# Binding beside a tryptophan on a Ruminococcus leucine-rich repeat protein

Let's begin with a tryptophan. It sits on a helix of our target, a leucine-rich repeat protein from Ruminococcus, next to a strand rich in valines. Facing it is a 70-residue minibinder that brings a strand and two helices to the interface.

Here is the target: MCTPHFEIQNGVLTKCRMSGVEENVTVTIPDGVTSIGKDAFGGCDALKSITIPDSVISIGDKVFAGCTTLENITIPNGVINIENYAFAGCNSLQSINVSEGNSNYLSCGGVLFDKSKSVLIKYPEGEKDTSYIIPDGVTSIGDFAFMYCISLKSITIPENVTSDEVTVTVKVNPIAMKMWALKYSRHIKVIFPQSLVDEIKDDIDFAKKNYE

And here is the starting binder: NDSNAYIQFIPGLANIDLDKFAEDTGESPEEIIEEIEAVDADSEEEIQKQIELLDDLLKELVLEYRRSRQ

Every structure and binding effect we discuss is computed, with none measured in a laboratory. A script chooses the edits and applies them to the best design so far, which we'll call the template.

## The binder's strand and its leading loop

We start with Q8M, which gives a large predicted loss in affinity. In the binder's strand, Gln8 hydrogen-bonds to target Glu165 and pairs its backbone with target Lys189. Methionine gives up the polar amide, but this mutant cannot be placed reliably on the target, so the cause stays uncertain.

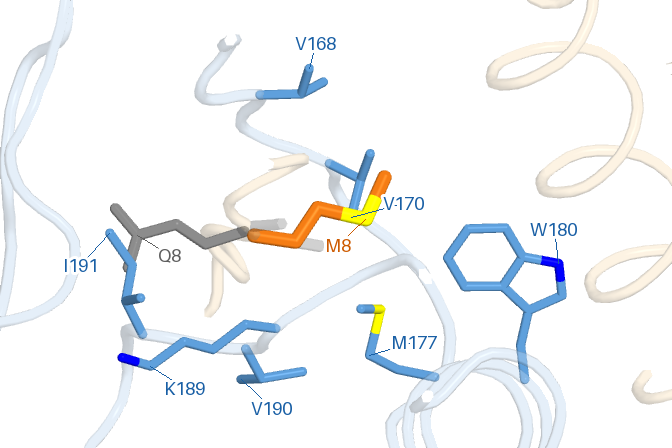
Q8M near target Val168, Trp180 and Lys189, with the old side chain gray, the new one orange and target residues blue. Only one of the repeated predictions is pictured each time, with dashes for its possible hydrogen bonds; the text goes by what most predictions agree on, which may be fewer bonds.

For the S3F mutant, predicted affinity holds steady. Ser3, in the binder's leading loop, touches target Pro174, and phenylalanine extends that contact to Pro193 and Leu196. Covering more hydrophobic surface brings no evident benefit here, and we keep serine.

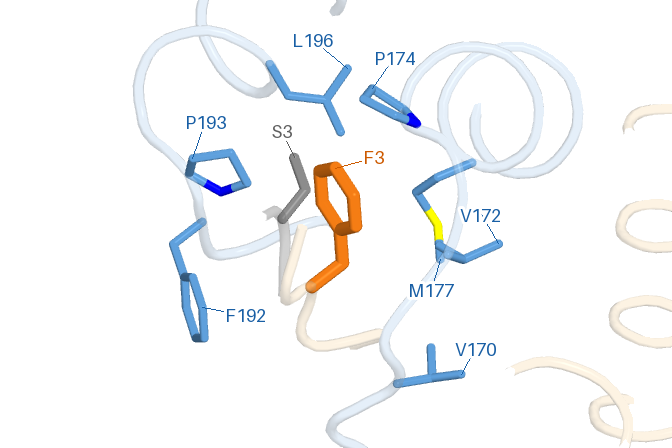
S3F near target Pro174, Pro193 and Leu196, with the old binder laid onto the new pose.

Binding after Q8T is predicted to improve, and this mutant becomes the template. The glutamine's hydrogen bonds give way to glancing contacts with target Val166, Thr167, Ile188 and Lys189, which hardly explain a gain. Perhaps threonine, branched close to the backbone, favors a strand more than glutamine or methionine does.

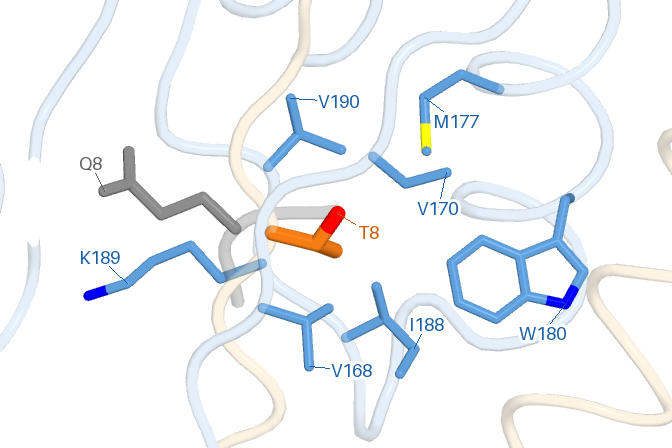
Q8T with target Val168, Ile188 and Lys189.

## The second helix and the far end of the strand

The modelled effect of I10M+L58F+Y65R is much weaker binding. In the template, the strand's Ile10 rests against target Ile188. On the binder's second helix, Leu58 meets target Trp180 and Tyr184, while Tyr65 meets target Asp164. The mutant has no dependable bound structure, and we cannot separate the altered hydrophobic shapes from the added charge.

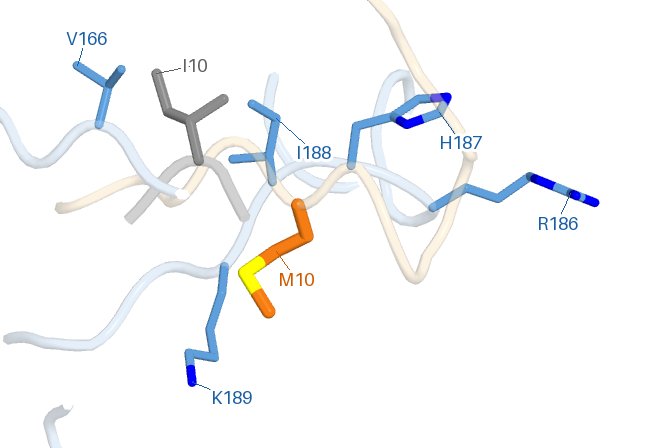
I10M near target Val166, His187 and Ile188, with the mutant laid onto the earlier design's pose.

After A14P, the binder is expected to hold the target more loosely than the template does. Neither residue makes lasting target contact from this binder loop, yet the pose shifts and binder Ser3 gains a backbone hydrogen bond with target Val172. Proline restricts the backbone, so the cost may come through the loop's shape.

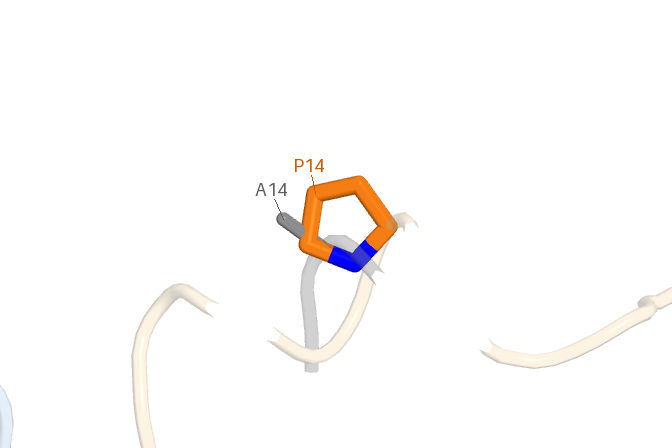
A14P, with the old binder laid onto the new pose and no target residue close enough to draw.

Introducing I47Y+D55F+R69H sharply lowers predicted affinity. All three sit on the binder's second helix. Ile47 lies against target Asn173, Ile175 and Ala176, and Arg69 grazes target Asp164. Binder Asp55 hydrogen-bonds to target Trp180 and Tyr184 and forms a salt bridge with Lys183. Phenylalanine cannot supply those polar bonds, but with simultaneous edits and no trustworthy pose, it is only a suspect.

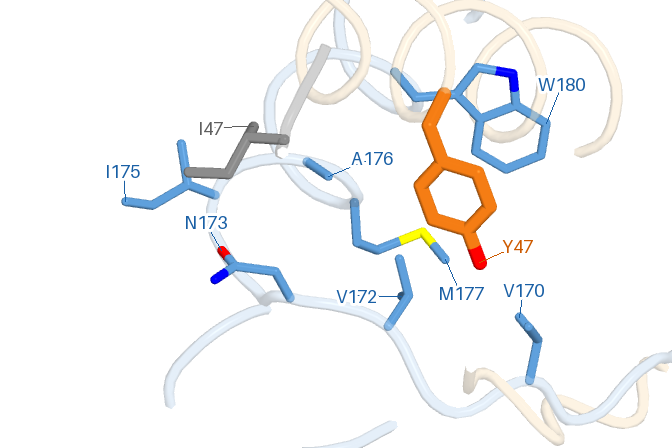
I47Y near target Asn173, Ile175 and Ala176, with the mutant laid onto the earlier design's pose.

Next, P11A+G12N+F21I gives a large predicted gain in affinity, and all three edits join the template. Binder Pro11 leans on target Glu165, whereas alanine, which has the backbone NH that proline lacks, pairs with target Val166. Binder Gly12 has no stable partner, whereas asparagine touches Glu165 and hydrogen-bonds through its backbone to target His187. In the binder's loop, Ile21 only brushes target Tyr184, where phenylalanine makes fuller contact.

The pose also shifts, and binder Asn4 picks up target Lys171, Val172 and Asn173. Longer strand pairing is a plausible explanation, though we can credit no single edit.

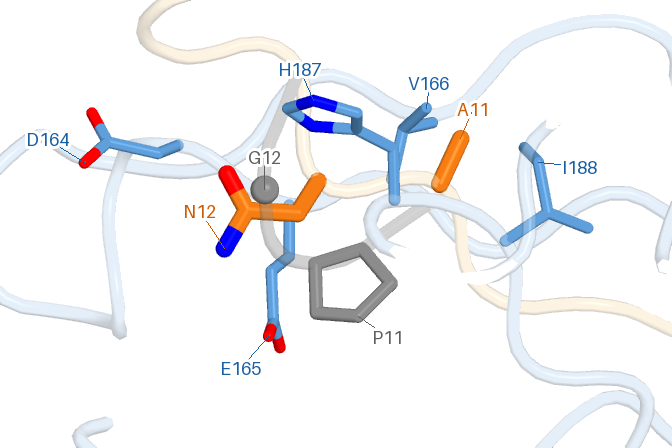
P11A+G12N near target Glu165, Val166 and His187, with the old binder laid onto the new pose.

## The faces of the two helices

For the I33D mutant, predicted affinity declines steeply. Ile33, on the binder's first helix, lies against target Lys153 and Val170, and aspartate holds neither. Nearby, binder Ile36 loses target Val170 and Val172, and binder Glu37 loses its salt bridge to Lys153. A charge beside these valines probably unsettles the whole helix face.

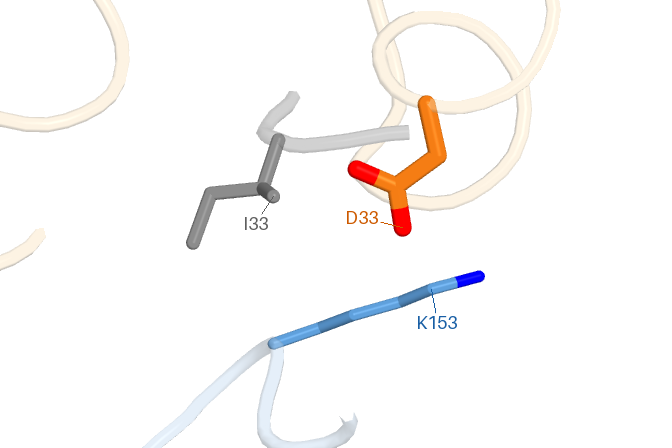
I33D near target Lys153, with the old binder laid onto the new pose.

Binding after D55W is predicted to weaken. The new tryptophan touches target Tyr184, but the aspartate's hydrogen bonds to target Trp180 and Tyr184 disappear, as does its salt bridge to Lys183. Binder Glu37 and Arg69 also lose their bonds to target Lys153 and Ser163, respectively. Bulk seems a poor substitute for a well-placed carboxylate.

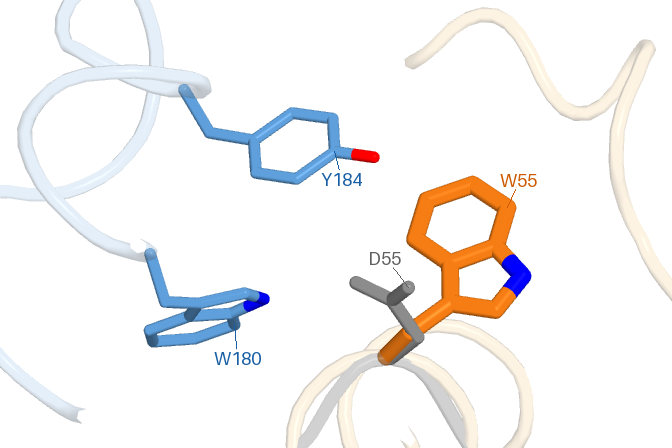
D55W near target Trp180 and Tyr184, with the old binder laid onto the new pose.

The computed effect of E30G+I33D+Y65K is a large drop in binding. Binder position 30 loses its hydrogen bond to target Ser154, and position 33 again releases target Lys153 and Val170. At binder position 65, lysine trades tyrosine's hydrogen bond and packing with target Asp164 for a salt bridge. I33D alone is very costly in the predictions, so we learn little about its companions.

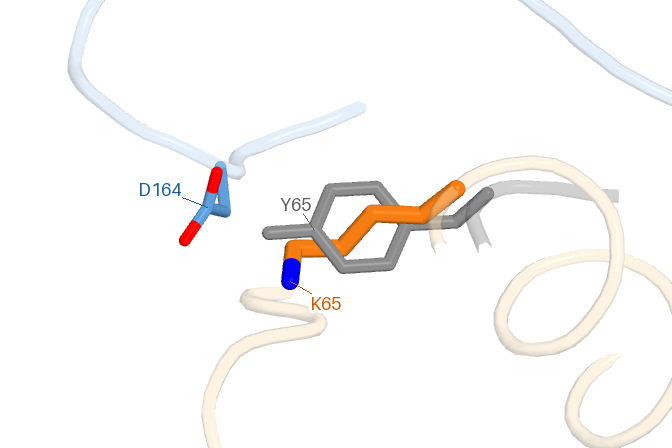
Y65K near target Asp164, with the old binder laid onto the new pose.

After L54F, the modelled grip is looser than the template's. Leu54, on the binder's second helix, nestles against target Met177 and Trp180. Phenylalanine keeps both and also reaches target Val170 and Val172, so the contacts alone don't explain the loss. The ring may crowd a space that leucine already fills.

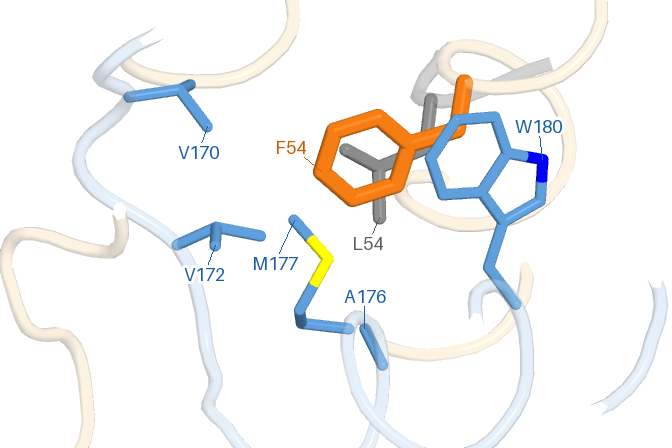
L54F among target Val170, Val172, Met177 and Trp180.

## Around the rim of the interface

Introducing N4H lowers predicted affinity. Either residue in the binder's leading loop touches target Lys171 and Val172, but only asparagine hydrogen-bonds to the backbone of target Asn173. Its amide probably offers a geometry that the histidine ring cannot match.

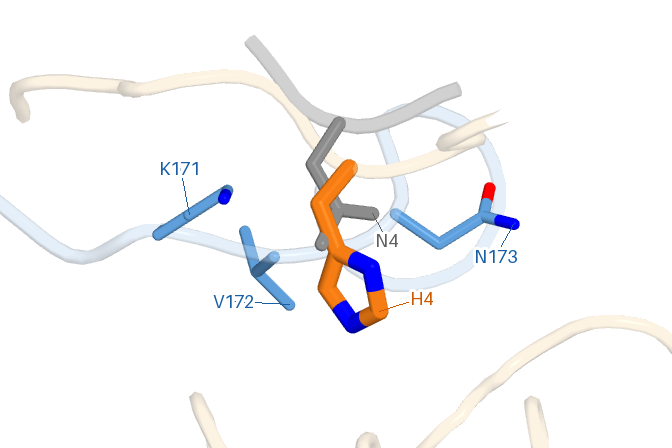
N4H beside target Lys171, Val172 and Asn173.

With K59Y we see a predicted gain in affinity, and the edit enters the template. Neither lysine nor tyrosine consistently touches the target from this spot on the second helix. Elsewhere, binder Arg69 loses a hydrogen bond to the backbone of target Ser163. The contacts leave this gain unexplained.

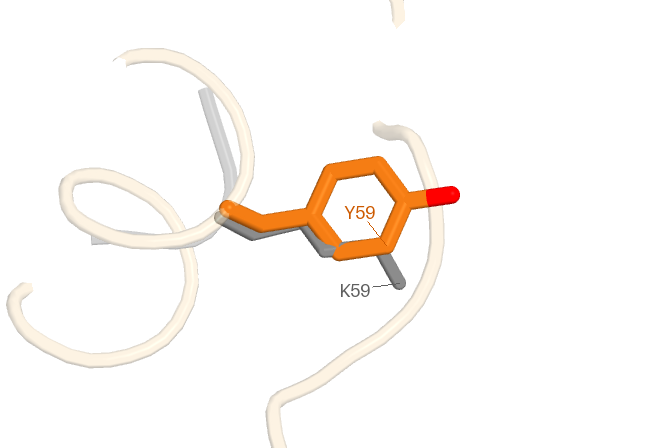
K59Y, with no target residue close enough to draw.

For Y6D+A14P+K20E, predicted affinity stays about level, and the template stands. Tyr6, on the binder's strand, lies against target Ile150, Thr169 and Lys171, while aspartate only skims the nearby surface. Binder position 14 now touches target Asp164, as either alanine or proline, and position 20 keeps its faint contact with target Tyr184. The tyrosine may be dispensable, or the edits may offset one another.

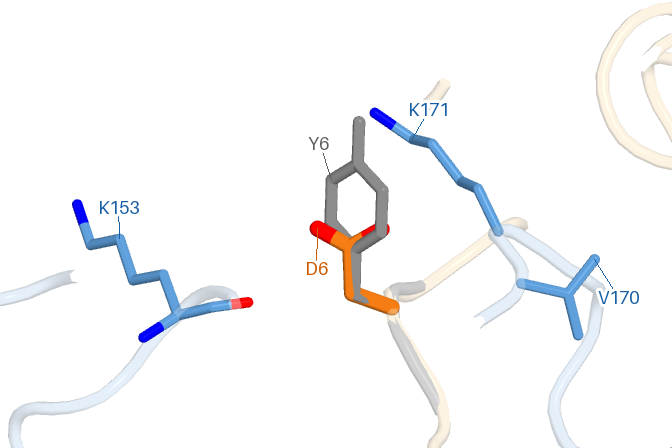
Y6D near target Lys153, Val170 and Lys171, with the old binder laid onto the new pose.

## Along the target's helix and neighboring loops

Binding after A11M+Q50S+I51F is predicted to fall sharply. Binder Met11 keeps the backbone pairing with target Val166 and adds contact with Ile188. On the second helix, Ser50 preserves glutamine's hydrogen bond to the backbone of target Asn173, and Phe51 adds target Trp180 to isoleucine's partners, Ala176 and Met179.

Elsewhere, though, binder Ile7 loses target Val172, binder Ile36 loses target Val170, and binder Asn12 loses a hydrogen bond to target His187. The larger side chains may displace their neighbors, but we can't say which edit is responsible.

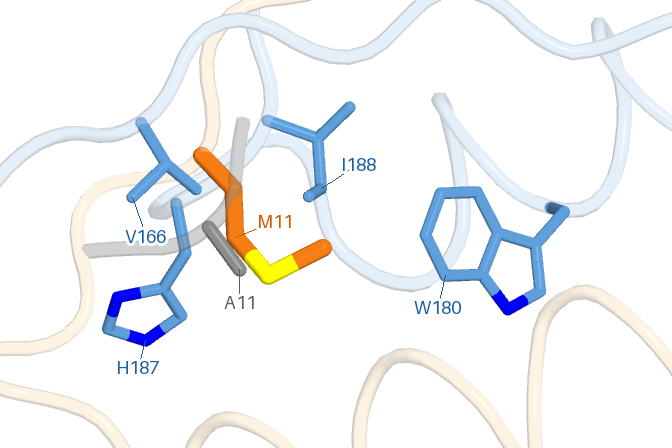
A11M near target Val166, His187 and Ile188.

The modelled effect of A14P alone, on the present template, is again weaker binding. The loop still touches target Asp164, and binder Ile21 gains contact with target Tyr184, but binder Asn12 loses a hydrogen bond to target His187. This fits a loop constrained by proline, a cost that Y6D+K20E may mask in the earlier combination.

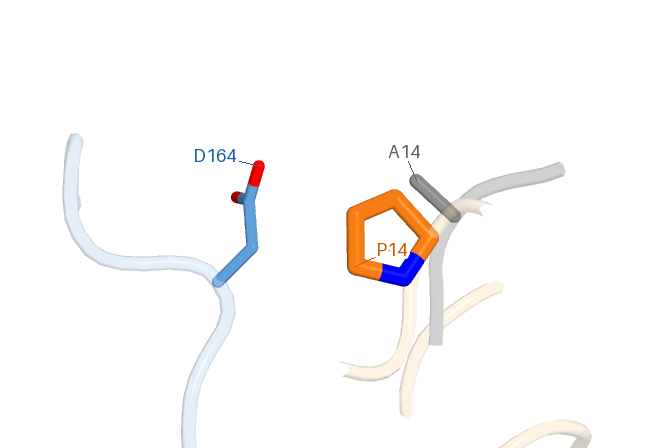
A14P beside target Asp164.

After A14T, the binder is expected to hold on about as tightly as the template does. Threonine keeps the contact with target Asp164 and adds a hydrogen bond from its backbone to target His187. The loop seems to tolerate a somewhat larger residue that retains its backbone NH, but alanine stays.

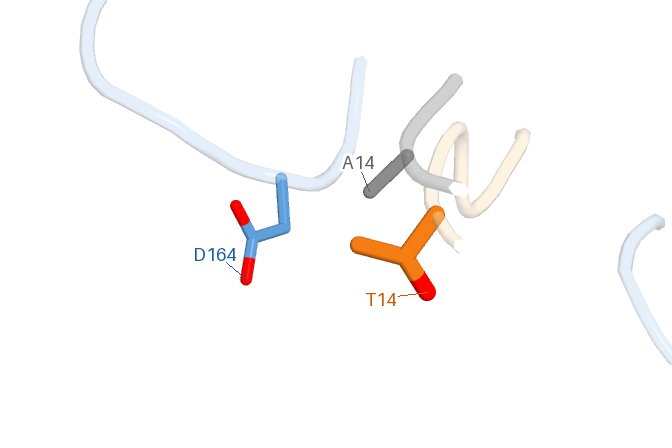
A14T beside target Asp164.

Introducing I36Q+E37D+I51V greatly lowers predicted affinity. On the binder's first helix, polar Gln36 gives up isoleucine's contacts with target Val170 and Val172. Asp37 keeps glutamate's charge but is shorter, and it loses both the salt bridge to target Lys153 and the hydrogen bond to the backbone of Lys171. On the second helix, Val51 retains target Ala176 but misses Met179. Lost hydrophobicity and lost reach could both contribute.

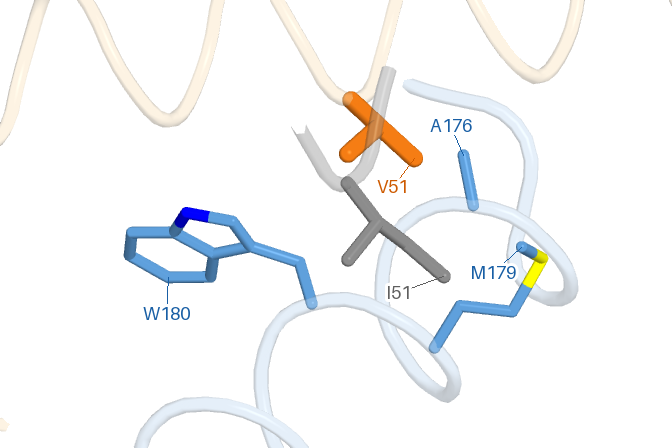
I51V near target Ala176, Met179 and Trp180.

## The interface as a whole

The best design carries Q8T+P11A+G12N+F21I+K59Y. It is predicted to bind far better than the starting binder, and its interface is modelled with confidence.

Here is its sequence: NDSNAYITFIANLANIDLDKIAEDTGESPEEIIEEIEAVDADSEEEIQKQIELLDDLLYELVLEYRRSRQ

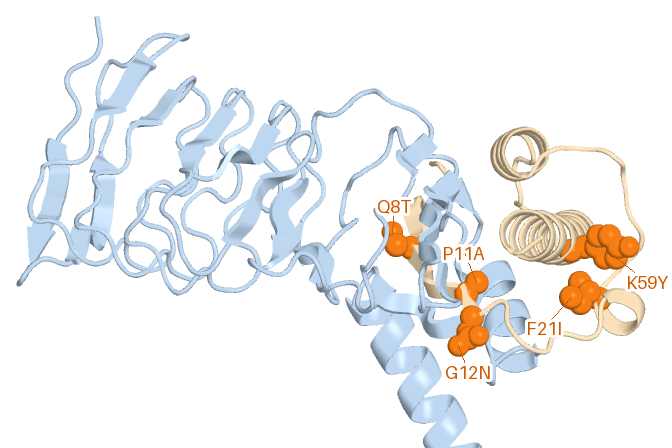
The whole final complex, with the target pale blue, the binder pale orange and side chains that differ from the start as orange spheres.

So what does this target want? The predictions favor, first, an extended binder strand. Ala5, Ile7, Phe9 and Ala11 pair their backbones with target Val172, Val170, Val168 and Val166, a register two residues along from the start. Binder Thr8, Ile10 and Asn12 pair on the other side, with the target stretch from His187 to Phe192. Hydrophobic side chains at binder positions 7 and 9 meet target Met177, and Phe9 reaches our tryptophan, Trp180. Threonine is favored at binder position 8 and asparagine at 4, while Ala11, Asn12 and Ile21 are supported as a group.

Second, the predictions favor aliphatic helix faces with acidic partners alongside. Binder Ile33 and Ile36 cover the target's valines, and Ile47, Ile51, Leu54 and Leu58 follow its helix. Binder Glu37 reaches target Lys153, and binder Asp55 ties together target Trp180, Lys183 and Tyr184. Tyrosine is preferred at binder position 59, for reasons we cannot see.

Finally, the predictions argue against methionine at binder position 8, proline at 14, aspartate at 33, and aromatic bulk at 54 or 55. They tend to favor preserving backbone pairing and fitted polar bonds over simply touching more of the target.